# Mutating a minibinder against a Leptospira oxidoreductase

The target is a Leptospira oxidoreductase of the short chain dehydrogenase/reductase family.

Target sequence: MKTNSEPNNLLAIVTGSSKGIGKAISEFLISEGYRVIGISRTKPKSTLLENSPLYRHVVLDLSDTKEIRLRLSNILKEEPPLKILVNNAGFGNFSPHEEIPFEELEKMLTVNFVSPILITKLFLRDLKKMEVGSFKFTRSRH

Starting binder: MSKPAEFDVEVDPDTGVIVADVEVPNDDDGDEEVPRPLILIAADGDDEEAEELALRLFRIILSAAS

All structures and binding outcomes here are computed predictions, not experimental measurements.

## What does Pro37Val do?

The modelled interaction gets stronger. In the binder's third strand, proline rests against target Ile21; valine keeps that contact and adds target Asn88. Its branched side chain suits a strand better than proline, which may explain the gain. This design becomes the parent, the best so far and the basis for the next trial.

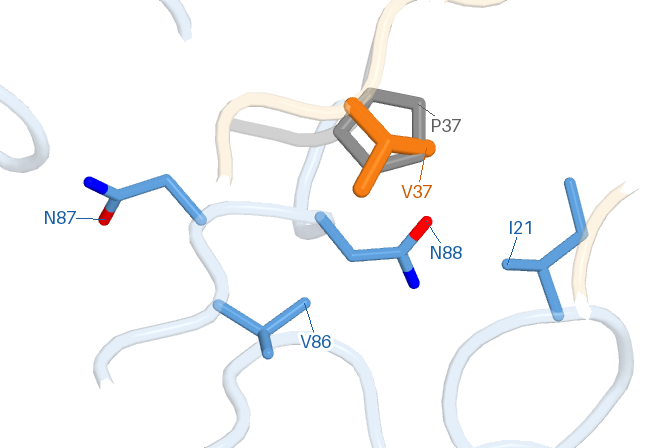
Pro37Val near target Ile21, Val86, Asn87 and Asn88, with the old side chain gray, the new one orange and target residues blue. Only one of the repeated predictions is pictured each time, with dashes for its possible hydrogen bonds; the text counts only contacts that most of the models share.

## How does Ala42Gln fare?

The prediction hardly moves, so the parent stays. Just past the third strand, glutamine keeps alanine's backbone hydrogen bonding to target Lys83 and its packing against Lys83 and Leu127. The longer side chain finds no new partner, while the binder shifts and its Val17 leaves target Phe123.

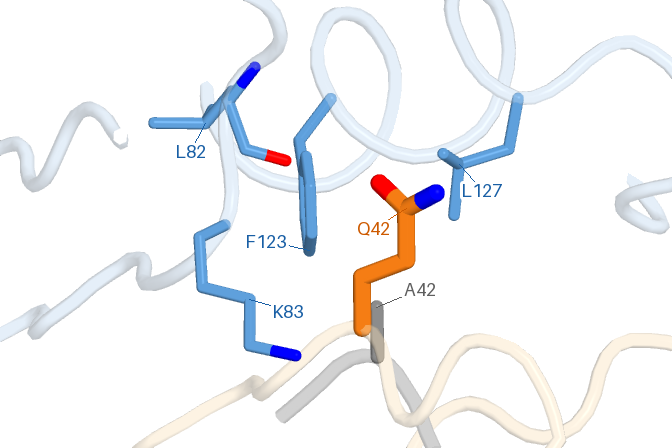
Ala42Gln near target Leu82, Lys83, Phe123 and Leu127.

## What comes of Ile39Thr, Leu40Tyr and Ile61Leu?

The modelled interface deteriorates sharply, and the set is dropped. In the parent's third strand, Ile39 touches target Val86 and Leu40 lies against target Leu85 and Phe123, while helical Ile61 covers target Ile21 and Ile25. Added polarity or altered shape may spoil these hydrophobic fits, but the mutant cannot be placed reliably and no mutation can be singled out.

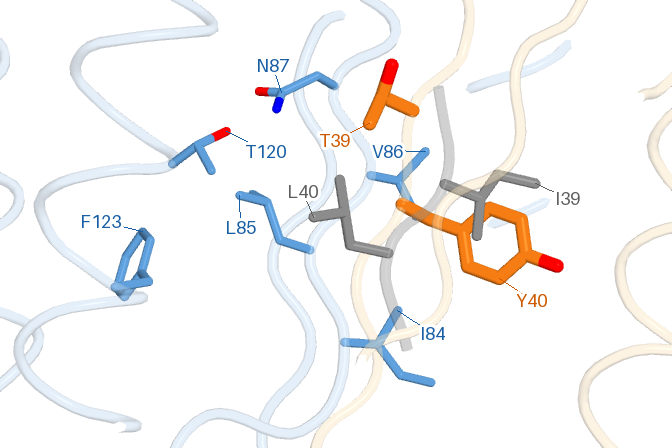
Leu40Tyr and Ile39Thr near target Ile84, Leu85, Val86, Asn87, Thr120 and Phe123.

## And Glu33Ile with Arg56Asp and Leu57Tyr?

This is a large predicted loss, and the parent stands. In the binder's helix, Asp56 gives up arginine's packing on target Phe28 and salt bridge to target Glu32, which a negative charge could repel. Tyr57 keeps target Phe28 and Leu29 and adds Ile84, and loop residue 33 moves from target Asn93 to Phe94. The binder also shifts, loosening Leu40 from target Leu85 and Phe123. The charge reversal is a plausible but unisolated cause.

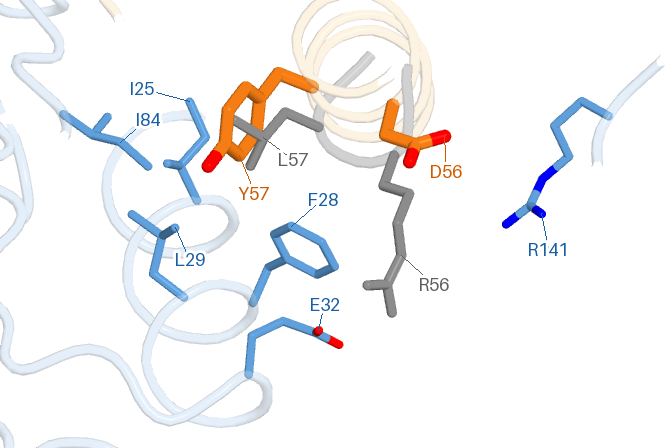
Leu57Tyr and Arg56Asp near target Ile25, Phe28, Leu29, Glu32, Ile84 and Arg141.

## What happens with Ile41Arg?

It is expected to hurt badly and is discarded. The parent's isoleucine, in the third strand, packs against target Ile84; with arginine, no dependable binding arrangement emerges. A long, positive side chain probably fits poorly between that hydrophobic residue and the similarly charged target Lys83.

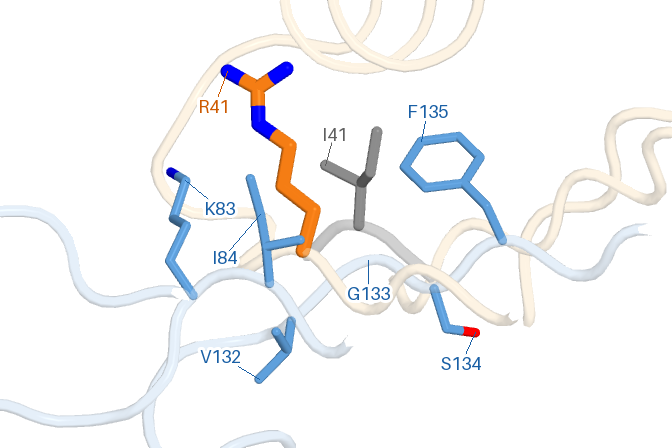
Ile41Arg near target Lys83, Ile84, Val132, Gly133, Ser134 and Phe135.

## Does Val17Ile change anything?

It is expected to enhance affinity and joins the parent. This second-strand position keeps target Leu127 and trades Phe123 for Lys128. The binder resettles: Thr15 reaches target Lys128, Leu40 moves from target Phe123 to Leu127, Ile41 moves from target Ile84 to Lys83, and Val37 leaves target Ile21. The extra carbon seems to favor a better seating around target Leu127 and Lys128.

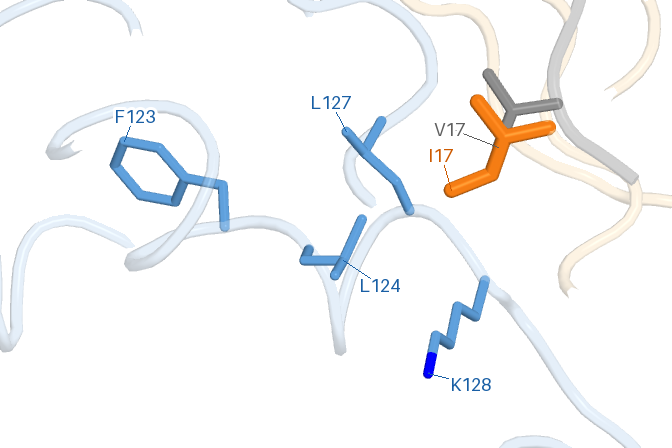
Val17Ile near target Phe123, Leu124, Leu127 and Lys128.

## What does Leu38Gln do?

Predicted binding stays about level, and the parent is retained. This third-strand residue hydrogen bonds to target Asn87 through its backbone, which either side chain allows. As the binder shifts, Val37 regains target Ile21 and Asp44 meets target Met130, but Ile39 loses target Val86.

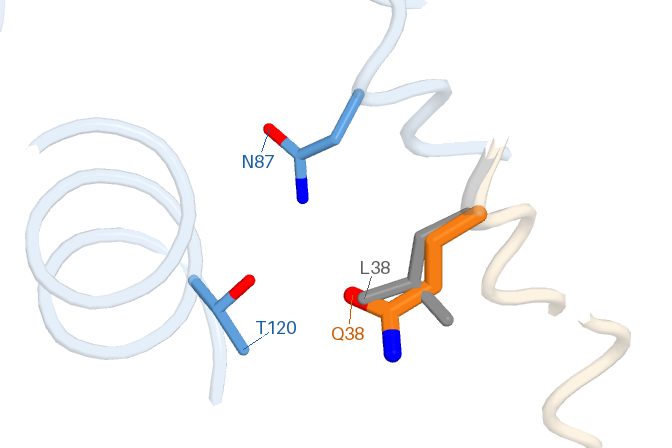
Leu38Gln near target Asn87 and Thr120.

## How do Ile17Glu, Ile39Leu and Asp44Glu fare?

The modelled interaction gets much weaker, so none is kept. The parent's Ile17 packs on target Leu127 and Lys128, Ile39 touches target Val86, and loop residue Asp44 forms a salt bridge with target Lys83. Putting a charge at hydrophobic position 17 is the most drastic change, but the mutant's placement is too uncertain to assign blame.

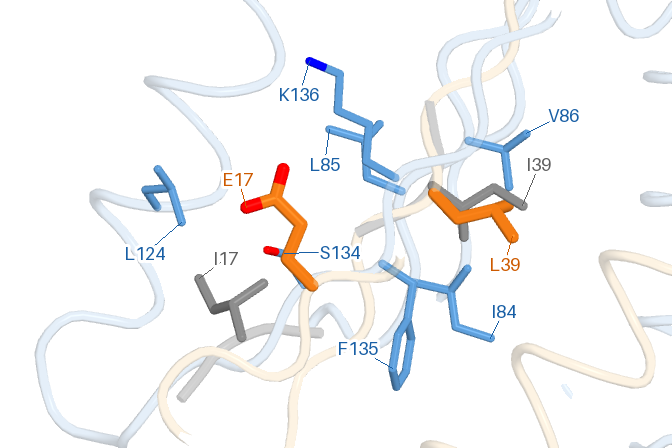
Ile39Leu and Ile17Glu near target Ile84, Leu85, Val86, Leu124, Ser134, Phe135 and Lys136.

## What about Glu33Arg?

There is no clear predicted change, and the parent remains. Both side chains lean from a binder loop onto target Phe94, suggesting that the sign of the charge matters little here.

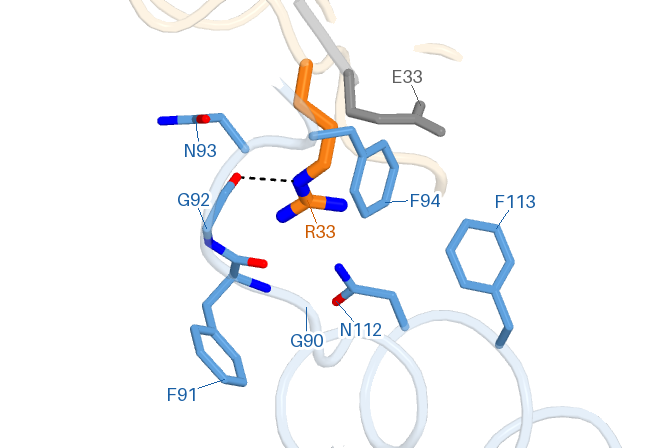
Glu33Arg near target Gly90, Phe91, Gly92, Asn93, Phe94, Asn112 and Phe113.

## What follows from Glu32Val, Glu51Lys and Ile60Val?

The modelled interface improves, and all three carry forward. Binder loop residue 32, previously without a lasting contact, now grazes target Asn93 and Phe94. In the helix, position 51 still has no steady partner, and the smaller Val60 keeps target Ala24, Ile25 and Phe28. These modest differences do not reveal which mutation helps.

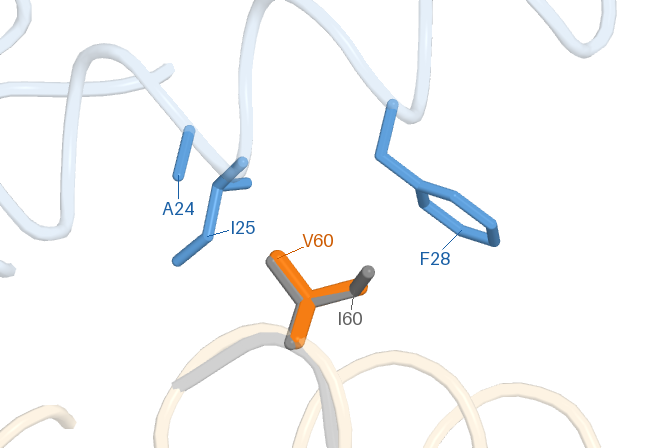
Ile60Val near target Ala24, Ile25 and Phe28.

## And Ile18Val with Pro35Thr and Leu38Gln?

Together they bring a predicted gain and form the new parent. In the third strand, Thr35 packs against target Ile21, where proline had no steady contact, and Gln38 keeps the backbone bond to target Asn87. Second-strand position 18 still has no stable partner, while binder Val24 and Ile39 lose target Ile21 and Val86, respectively. Leu38Gln alone was neutral earlier, so strand-friendly threonine is a reasonable but unproven explanation.

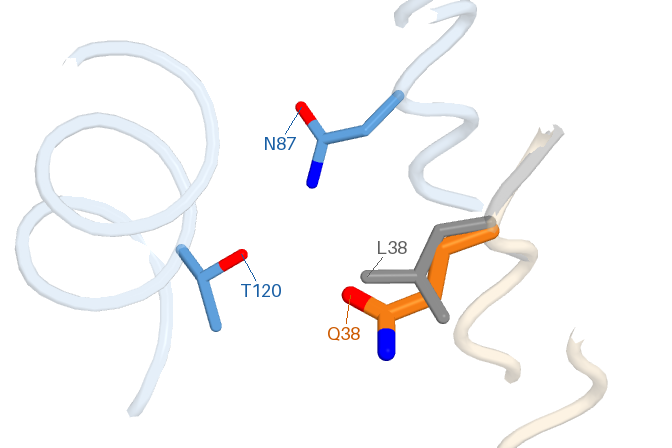
Leu38Gln near target Asn87 and Thr120.

## What does Asn26Arg do?

Expected affinity is essentially unchanged, and the mutation is set aside. Neither side chain at this binder loop position engages the target consistently, so the added charge has no evident partner.

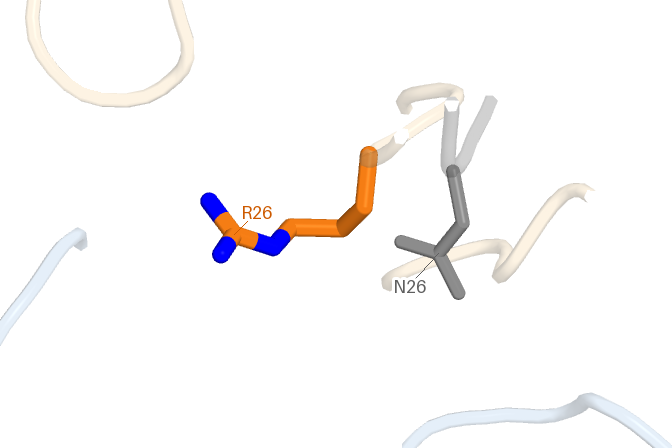
Asn26Arg, with no target residue close enough to draw.

## How do Glu33Met, Leu57Arg and Ala65Ser fare?

They are expected to reduce affinity greatly and are rejected. In the binder's helix, Arg57 gains a salt bridge to target Glu32 but abandons leucine's packing on target Phe28 and Leu29. The binder shifts, detaching Ile61 from target Ile21 and Ile25, and Ala64 from Ile21. Met33 settles on target Phe94, and Ser65 only brushes target Ala24. The new ion pair probably cannot repay the lost hydrophobic contact, though the mutations are not separated.

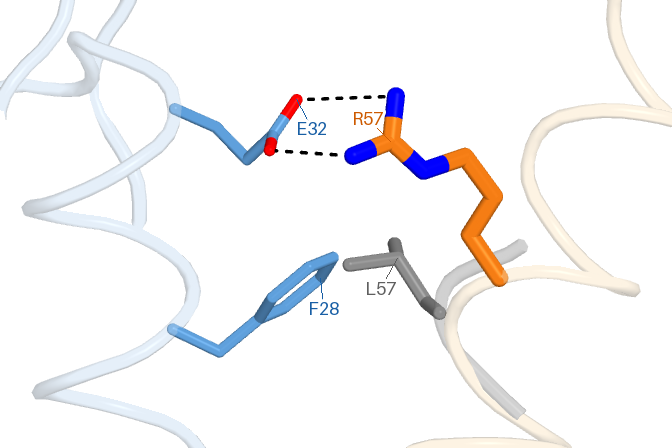
Leu57Arg near target Phe28 and Glu32, with the old binder laid onto the new pose.

## What happens with Glu49Ala?

The predicted loss is large, so the parent keeps its glutamate. Neither residue at this helix position contacts the target steadily. Elsewhere, binder Thr15 and Ile17 lose target Lys128 and Leu40 loses target Leu127, although new contacts form with target Leu124, Ile21 and Asn87. The effect appears indirect, and the contacts do not explain its size.

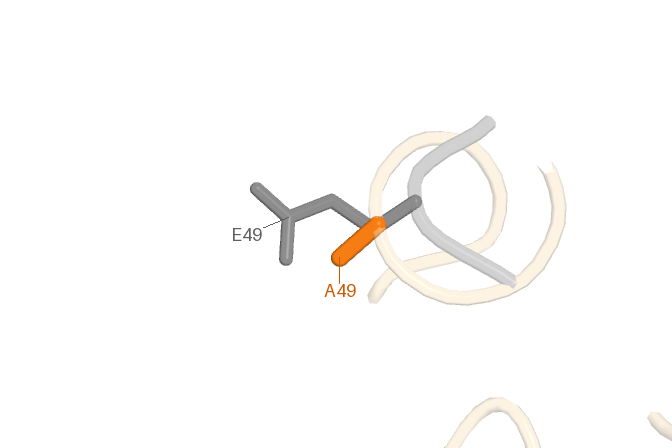
Glu49Ala, with no target residue close enough to draw.

## Does Lys3Leu change anything?

The modelled interaction holds steady, and the parent stays. This loop position near the binder's N-terminus has no lasting target contact with either side chain.

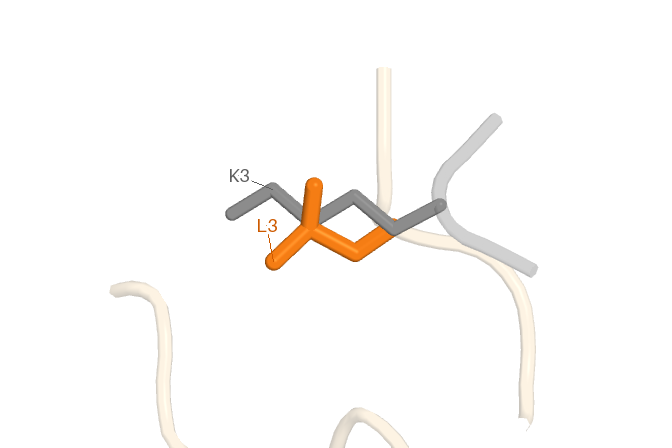
Lys3Leu, with no target residue close enough to draw.

## What about Gln38His?

Predicted binding is much the same, so glutamine remains. Histidine preserves the backbone bond to target Asn87, and binder Ile39 regains target Val86. As with Leu38Gln, the backbone seems to matter more than the side chain.

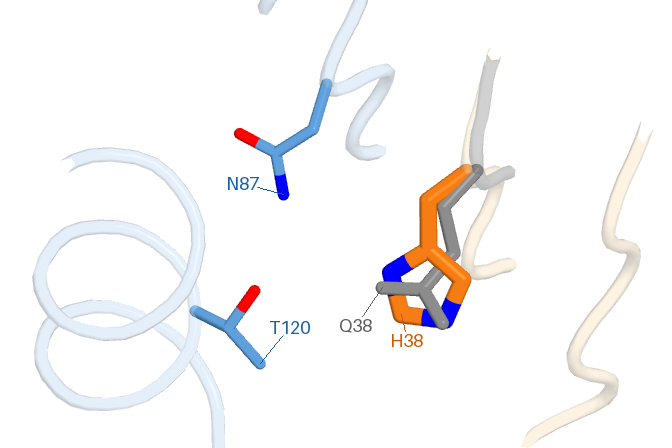
Gln38His near target Asn87 and Thr120.

## Which design comes out best?

It carries Val17Ile, Ile18Val, Glu32Val, Pro35Thr, Pro37Val, Leu38Gln, Glu51Lys and Ile60Val. Its interface is confidently modelled, and it is predicted to bind far better than the start.

Final binder: MSKPAEFDVEVDPDTGIVVADVEVPNDDDGDVEVTRVQILIAADGDDEEAKELALRLFRVILSAAS

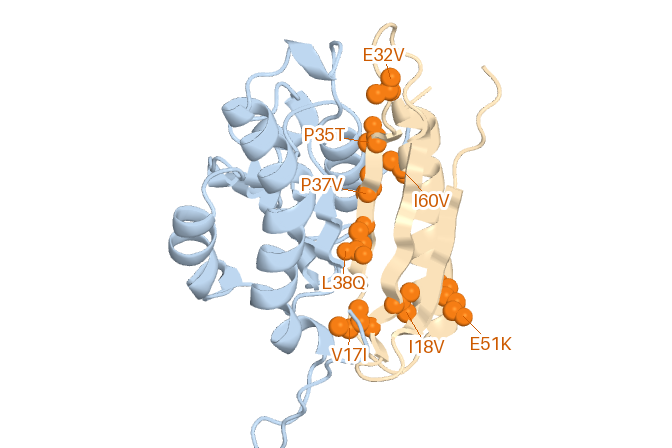
The final complex, with the target pale blue, the binder pale orange and side chains that differ from the start as orange spheres.

## What does this target want from a binder?

The predictions favor a strand paired with the target's own: binder residues 36, 38, 40 and 42 bond through their backbones to target Ala89, Asn87, Leu85 and Lys83. Valine is preferred to proline at 37, threonine suits 35, and 38 accepts leucine, glutamine or histidine. Beside this pairing, the best design holds target Leu127 with the small or aliphatic Ile17, Leu40 and Ala42.

The predictions also favor a hydrophobic helix face, with binder Leu53 on target Ile84, and Leu57, Val60, Ile61 and Ala64 covering target Ile21, Ala24, Ile25, Phe28 and Leu29. Complementary charges complete the interface: binder Arg56 pairs with target Glu32, and binder Asp44 with target Lys83.

In the binder, they argue against arginine at 41 and against replacing Glu49 with alanine, despite its lack of direct contact. Charges at 17 or 57, aspartate at 56 and more polar residues at 39 and 40 also look unfavorable, though these were tried only in combinations.